Designing a nanobody against bacterial ribosomal protein bS20

The binder covers a helical surface of bS20, a protein of the small ribosomal subunit, where charged side chains lie among hydrophobic ones. The binder is a nanobody of 114 residues, numbered sequentially along the chain, as is the target. All structures and outcomes here come from computation, not experiment.

Target sequence: MANTKTAKKQILVSRRNQERNVHFKTMLKTSIKKARTAMAGEDKEAAKAALDAAVKRIYKSATKRLIKKQNASRKVSRLMLAFNRQFGEKAEA

Starting nanobody: QVQLVESGGGLVQVGGSLRLSCVVSGSIFGPLLIGWYRQAPGKRREMVADIMLFGTTSYAGSVKGRFTISRDNAKKTSYLQMNNVKPEDTGVYYCRLLNPDQYWGQGTQVTVSS

Here is the predicted structure of the unmutated complex.
């Protein structure tokens, strides 16, 4: 009988946690998409700001264990490579 | 292994200035992202400032306008310029890497005297 009230509380807590995690994962996907969109554009300073925001979100997500540390490192490395391909590989000699 | 060493702490008068340094040694994965934190006696460690890959900064409201974080990537060093210091700024100041591994320095004491 006491287990029924505890079970109902556990279900509510679990549902709240799941909804919060989905929200954070959506924010992570959105931040990465904004960074990739900005890197496809011409405004290097906007791309820098978007990349900084995405990297911060990626590392925070790994700290919250929404993604694994190695996954976070890979995401950051790929974004930095994409930035360098767009803005750092131009010949200016 | 990664090590962070803070320096530059000491005694400073109210309204004065002090510059802290954080030198990072060893190999890290990814960019060098630095945050500064502080802990006053009997209080929780709190964020002071951080600096991201391209120089985007964030500050705690209590230090905004008075403290400035900066970084020299070639020297793998972050600086925290503390201006117009107040008694509330007294505490041990720590730097850390913002990556998930959470490497911390050992801290440097800042004491603001009236």
């Amino acid at each position: 009988m006491a287990n029924t009230k505890t079970a109902k509380k556990q279900i509510l807590v679990s549902r709240r946690n799941q909804e919060r995690n989905v929200h954070f994962k959506t924010m992570l996907k959105t931040s990465i998409k904004k960074a990739r969109t900005a890197m496809a554009g011409e405004d290097k300073e906007a791309a820098k700001a978007a990349l900084d925001a995405a990297v911060k979100r990626i590392y925070k997500s790994a700290t919250k264990r929404l993604i694994k540390k190695q996954n976070a490192s890979r995401k950051v490395s790929r974004l930095m490579l994409a930035f360098n391909r767009q803005f750092g590989e131009k010949a200016e000699a | 292994q990664v090590q962070l060493v803070e320096s530059g702490g000491g005694l400073v008068q109210v309204g004065g200035s002090l510059r802290l340094s954080c030198v990072v040694s060893g190999s890290i994965f990814g960019p060098l992202l630095i945050g500064w934190y502080r802990q006053a006696p009997g209080k929780r460690r709190e964020m002071v400032a951080d600096i991201m890959l391209f120089g985007t900064t964030s500050y705690a409201g209590s230090v905004k306008g008075r403290f400035t974080i900066s970084r020299d990537n070639a020297k793998k060093t972050s600086y925290l310029q503390m201006n117009n210091v107040k008694p509330e700024d007294t505490g041990v100041y720590y730097c850390r890497l913002l990556n998930p591994d959470q490497y911390w320095g050992q801290g440097t004491q800042v004491t603001v005297s009236s």

At the start, the binder's CDR2 loop sits over target Asp52 and reaches Leu51, Met80 and Phe83, while binder Asp50 forms a salt bridge with Lys56. CDR1 and CDR3 both meet target Tyr59. Each round builds on the best design so far and is compared with it.

Q: What does L53I+P100K do to the starting design?

A: It ranks better, and both substitutions are carried forward. In CDR2, binder Leu53 packs against target Leu51 and Met80. Ile53 exchanges Leu51 for Val55 and Ala91, keeping Met80 and the backbone hydrogen bond to Asp52. In CDR3, Pro100 rests on target Tyr59, Ala62 and Lys69, whereas Lys100 finds no lasting contact. Isoleucine's branched shape may suit its hydrophobic patch, though neither substitution is tested alone.

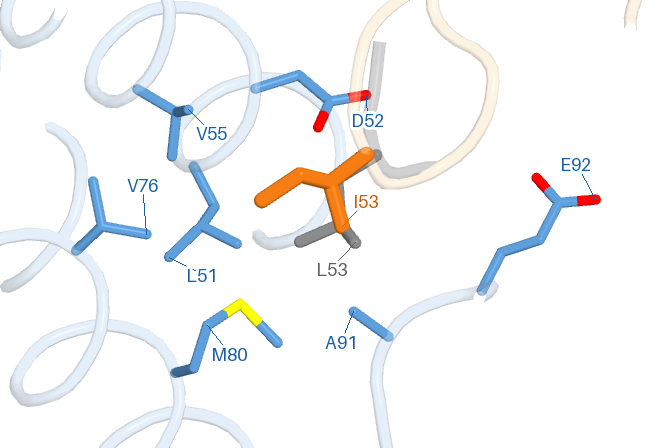
L53I is shown near target Leu51, Val55 and Met80, with the old side chain gray, the new one orange and target residues blue. Throughout, dashed lines are the polar contacts of just the one model drawn; the text follows the consensus of the predictions, so the two can differ.

Q: How does I53M+G55Q in CDR2 fare?

A: It is predicted to bind far more weakly and is dropped. Binder Ile53 lies against target Val55, Met80 and Ala91, and Gly55 grazes Asp52. The variant has no reliable modelled placement, so its contacts are unknown. Flexible methionine may fit the patch less well than isoleucine.

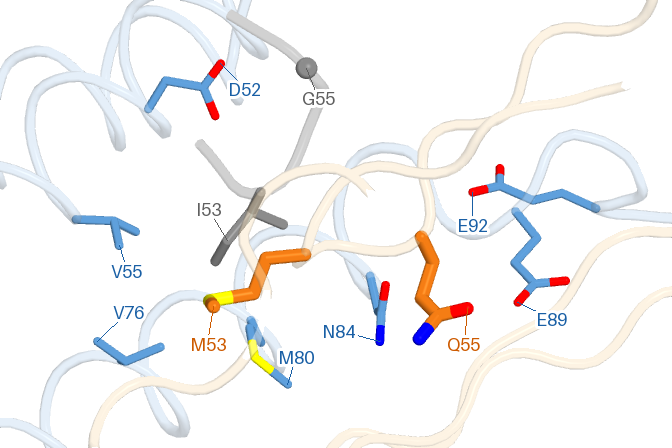
I53M+G55Q is shown with target Asp52, Val55, Val76 and Met80.

Q: What about I53K+G55Y at the same positions?

A: This pair underperforms badly in silico and is discarded. Again the complex cannot be modelled with confidence. Lysine would bring a charge to target Val55 and Met80, a plausible penalty, although the bulk of binder Tyr55 beside Asp52 could also matter.

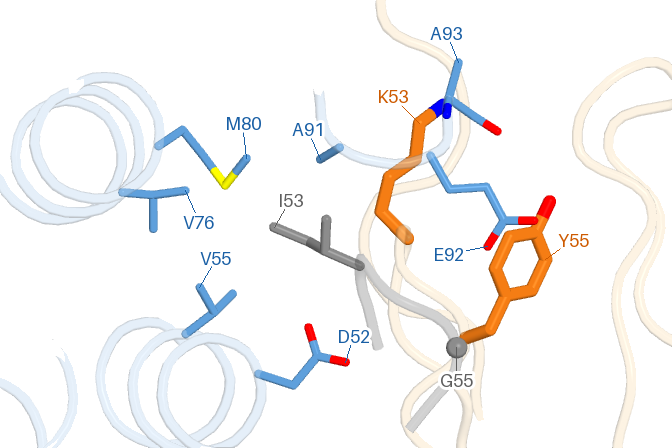
I53K+G55Y is overlaid on the earlier pose, near target Asp52, Val55 and Met80.

Q: What follows from T56L+L98V?

A: The pair is expected to reduce affinity sharply and is not kept. Binder Thr56 in CDR2 hydrogen bonds to target Asp52 through backbone and side chain, while Leu98 in CDR3 only brushes Tyr59. No dependable pose emerges, but leucine lacks threonine's hydroxyl and would probably be a poor neighbour for a carboxylate.

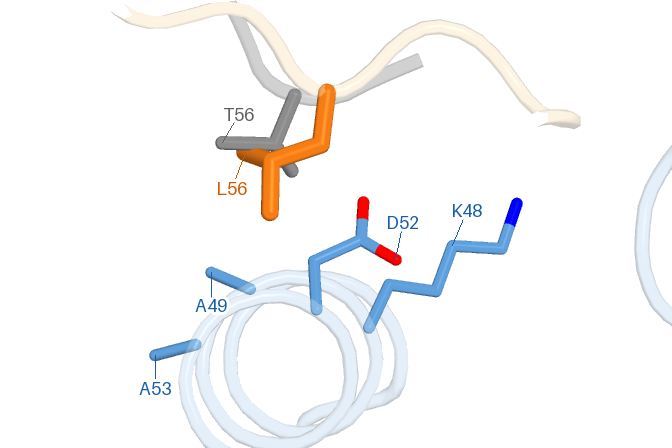
T56L is overlaid on the earlier pose, beside target Lys48, Ala49 and Asp52.

Q: How does P31A+D50L compare?

A: It ranks far worse and is set aside. Binder Pro31 in CDR1 by now only skims target Glu92 and Ala93, while Asp50 pairs with Lys56. Neither replacement holds a contact. The nanobody shifts, gaining backbone hydrogen bonds from its Gly55 to Asp52 and from its Asn99 to Ser73. These apparently do not compensate, and the lost salt bridge is a likely cost.

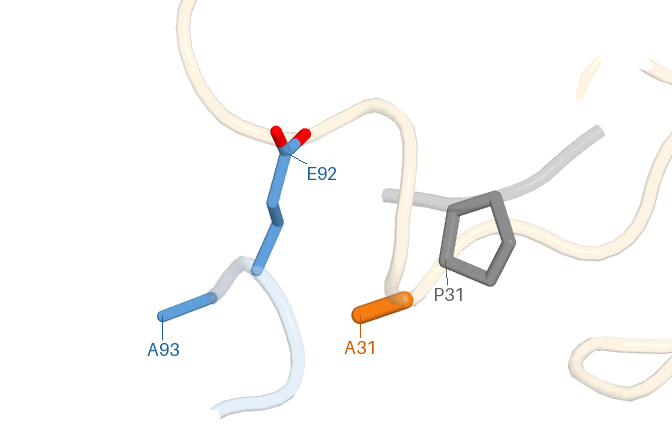
P31A is shown near target Glu92 and Ala93.

Q: What is the effect of F54L+N99Y?

A: It is predicted to be highly damaging, so neither substitution stays. Binder Phe54 in CDR2 packs against target Lys48, Leu51, Asp52, Met80, Phe83 and Ala91. Leu54 keeps these partners and adds a backbone hydrogen bond to Lys48. In CDR3, Tyr99 only grazes the target Tyr59 that Asn99 leans on, while binder Asp101 gains packing on Lys69. The contacts hardly explain so large a drop, though leucine may fill the site less fully than a ring.

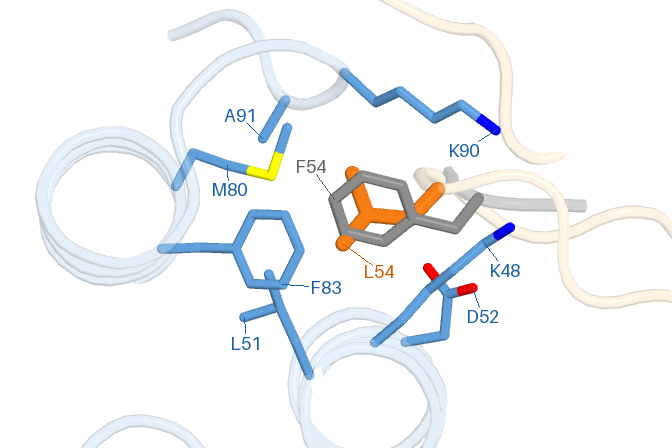
F54L is shown among target Lys48, Leu51, Asp52, Met80 and Phe83.

Q: Where does L33A+I53S lead?

A: The variant is predicted to bind much more weakly and is abandoned. No trustworthy placement is found. Binder Leu33 in CDR1 covers target Tyr59, and Ile53 covers Val55 and Met80, so shrinking both presumably removes hydrophobic packing in two places at once.

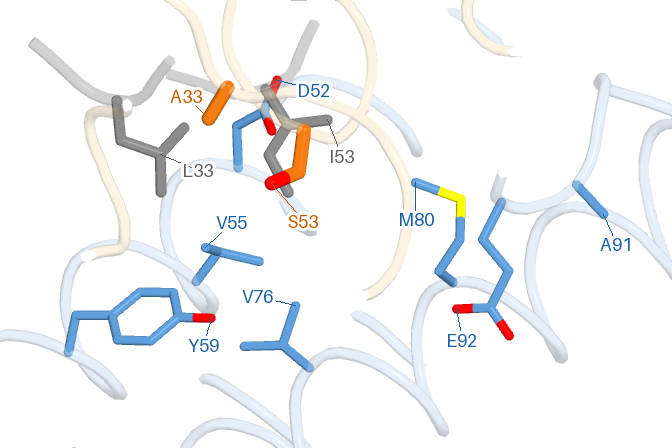
L33A+I53S is shown with target Val55, Tyr59, Val76 and Met80.

Q: What happens with S58R+L98E?

A: It underperforms in silico and is left behind. Binder Ser58 in CDR2 lightly touches target Lys56, and Arg58 puts a like charge beside it. Glu98 packs on Tyr59, which Leu98 only brushes. Binder Pro31 gains a backbone hydrogen bond to Tyr59 and packing on Val76 and Met80, while Ile53 loses Met80. Repulsion and that loss may outweigh the gains.

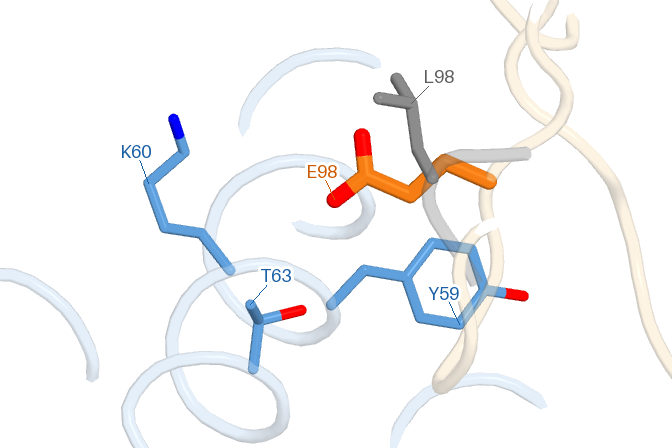
L98E is shown with target Tyr59, Lys60 and Thr63.

Q: What comes of L33M+D50Y+M52Y?

A: The trio ranks much worse and is not retained. Binder Met33 gives up Leu33's hold on target Tyr59 and merely skims Val55 and Val76. Tyr50 trades the Lys56 salt bridge for a faint touch on Thr63. In CDR2, Tyr52 keeps Met52's packing on Val55 and Lys56 but loses Asp52. The pose shifts, pulling binder Ile53 off Val55 and Asn99 off Tyr59, while Gly55 gains a backbone hydrogen bond to Asp52. The tyrosines may be too bulky here.

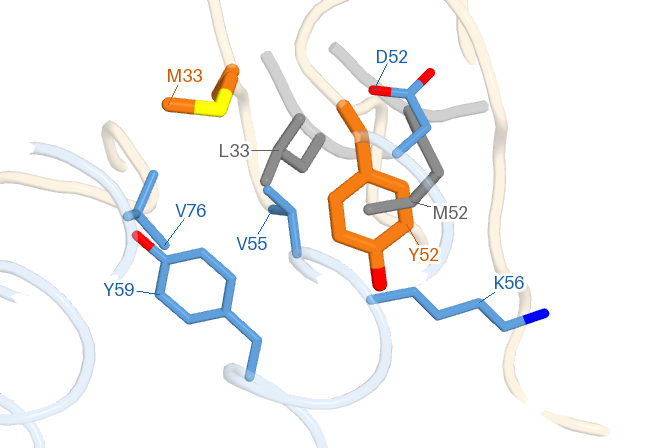
L33M+M52Y is shown with target Asp52, Val55, Lys56 and Tyr59.

Q: How does G55K+T56N perform?

A: It is expected to reduce affinity greatly and goes no further. Binder Asn56 keeps Thr56's hydrogen bonds and packing with target Asp52. Lys55 grazes Asp52, as glycine does, and also Glu92. Such similar contacts leave the result unexplained.

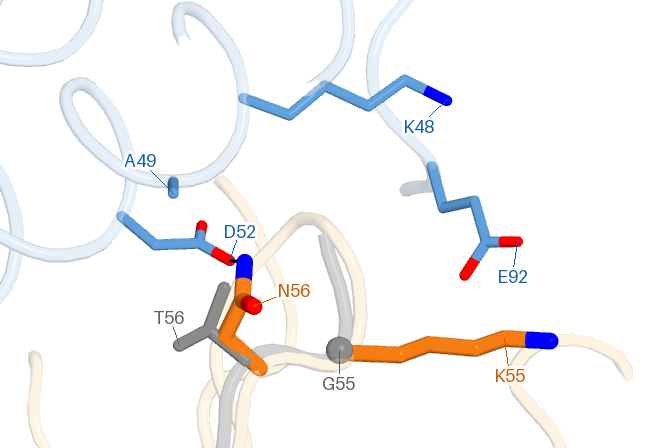
G55K+T56N is shown near target Lys48, Asp52 and Glu92.

Q: What does I53E+F54M do?

A: It underperforms by a wide margin in silico and is dropped. The modelled arrangement is too uncertain to give contacts. Binder Glu53 would carry a charge toward target Val55 and Met80, and Met54 removes the ring beside Leu51 and Phe83. Either could upset this hydrophobic cluster.

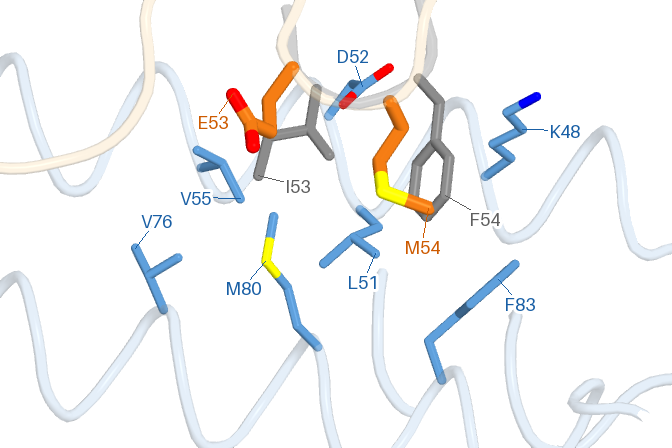
I53E+F54M is shown with target Leu51, Val55, Met80 and Phe83.

Q: And F54V+T56E?

A: Much weaker binding is predicted, and the pair is discarded. With no credible pose, the reasons are inferred. Binder Val54 is probably too short to span Phe54's site, and Glu56 would set a negative charge against target Asp52, where threonine donates a hydrogen bond.

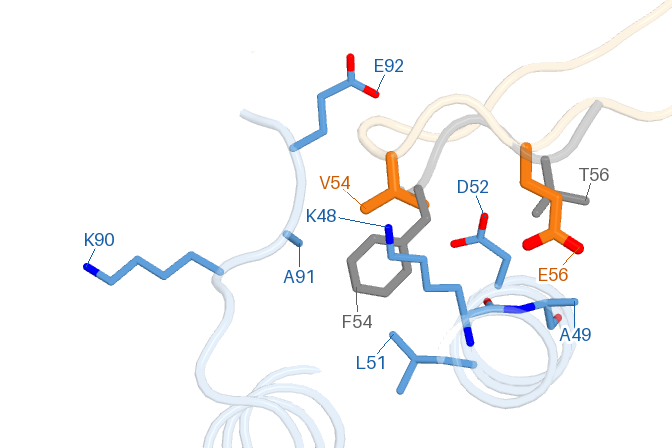
F54V+T56E is overlaid on the earlier pose, near target Lys48, Leu51 and Asp52.

Q: How does P31R+F54L turn out?

A: This combination ranks far worse and is set aside. It cannot be placed reliably, so whether binder Arg31 reaches target Glu92, which Pro31 skims, is unknown. Leu54 has now appeared in two poorly ranked variants, which suggests a preference for phenylalanine without isolating it.

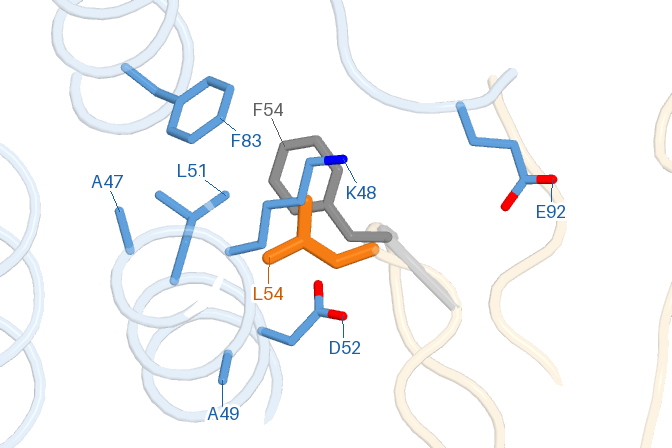
F54L is overlaid on the earlier pose, near target Lys48, Leu51, Asp52 and Phe83.

Q: What is the result of P31T+L33R+T56Y?

A: The set is predicted to be severely damaging and is not kept. No convincing complex is modelled. Binder Thr31 removes proline's rigidity, Arg33 replaces the leucine on target Tyr59 with a charged chain, and Tyr56 may crowd Asp52. Their effects cannot be separated.

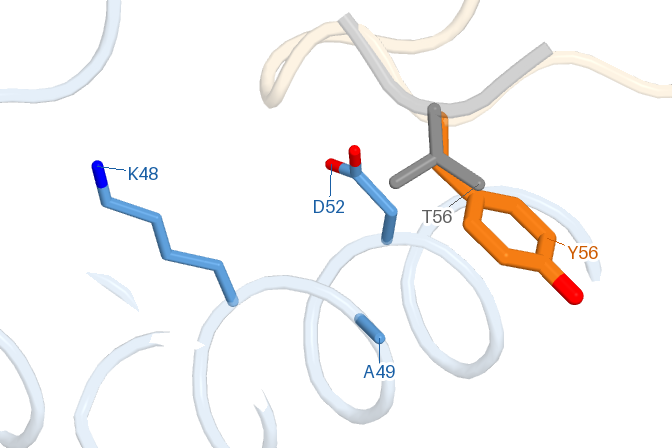
T56Y is overlaid on the earlier pose, beside target Lys48, Ala49 and Asp52.

Q: What does L32W+K100P bring?

A: It is predicted to bind more tightly and becomes the best design so far. Unlike Lys100, the restored binder Pro100 packs on target Tyr59, Lys69 and Ala72. Binder Pro31 gains a backbone hydrogen bond to Tyr59 and returns to Val76 and Met80. Neither Leu32 nor Trp32 in CDR1 holds a target contact, so proline is the more visible explanation, though tryptophan could shape its loop. This hints that the first round's gain comes from Ile53.

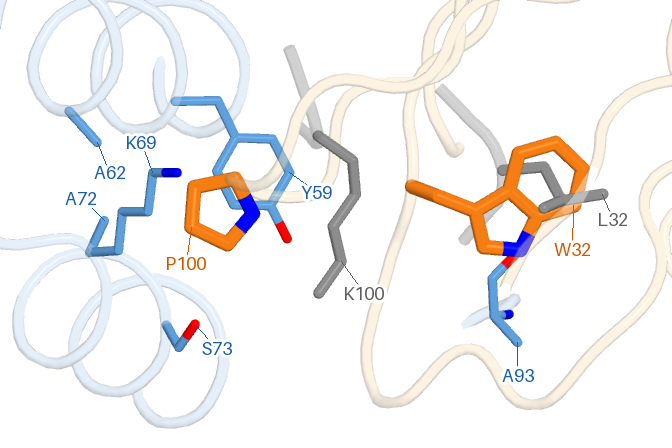
L32W+K100P is shown with the old binder overlaid on the new pose, near target Tyr59, Lys69 and Ala72.

Q: How does G30R+G55R+Q102D fare?

A: It outperforms the best design so far in silico, and all three substitutions are kept. In CDR1, binder Gly30 skims target Ala93, whereas Arg30 skims Tyr59 and Ser73. Arg55 grazes Asp52, as glycine does. In CDR3, Gln102 has no lasting contact and Asp102 just reaches Thr63. Binder Leu33 gains packing on Val55, but Arg96 comes near the like charge of Lys60. These small changes do not clearly explain the gain.

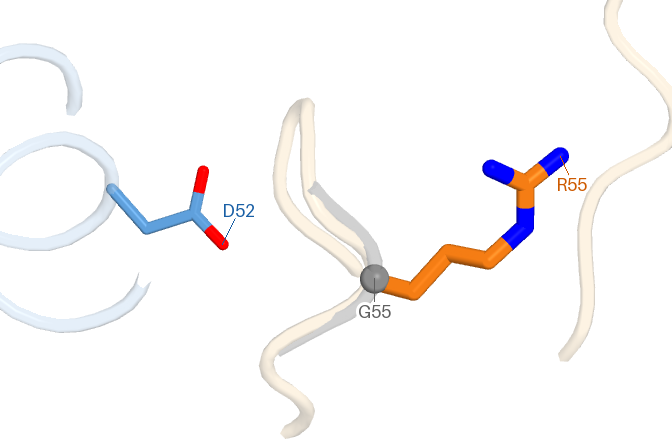
G55R is shown beside target Asp52.

That design is the overall best. It carries G30R+L32W+L53I+G55R+Q102D, ranks far better than the start and has a confidently predicted interface.

Final nanobody: QVQLVESGGGLVQVGGSLRLSCVVSGSIFRPWLIGWYRQAPGKRREMVADIMIFRTTSYAGSVKGRFTISRDNAKKTSYLQMNNVKPEDTGVYYCRLLNPDDYWGQGTQVTVSS

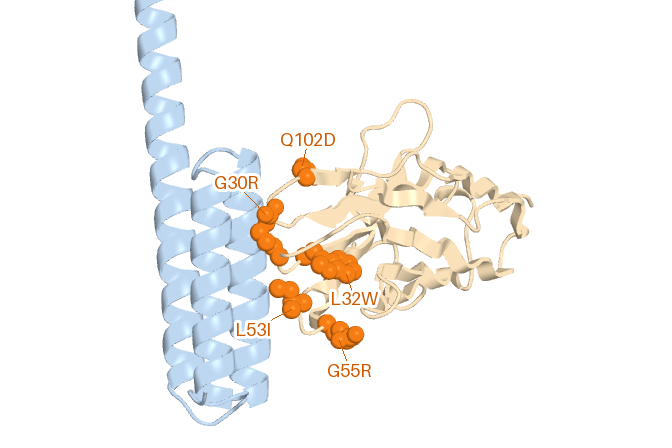
The final complex is shown with the target pale blue, the binder pale orange and side chains that differ from the start as orange spheres.

The predictions favor a CDR2 that grips target Asp52 with backbone hydrogen bonds from binder positions 53, 54 and 56, plus the hydroxyl of Thr56. Around it they favor hydrophobic side chains: Met52 against Lys56, branched Ile53 on Val55, and aromatic Phe54 against Leu51, Met80 and Phe83. Target Tyr59 is best covered by the nonpolar binder residues Pro31, Leu33, Leu98 and Pro100. Acidic Asp50 and Asp101 pair with target Lys56 and Lys69.

Because substitutions come in groups, the cautions are inferences. The predictions disfavor charged or small polar residues at binder position 53, losing the ring at 54, replacing Thr56, removing the acid at 50, and placing a positive charge at 58 beside target Lys56.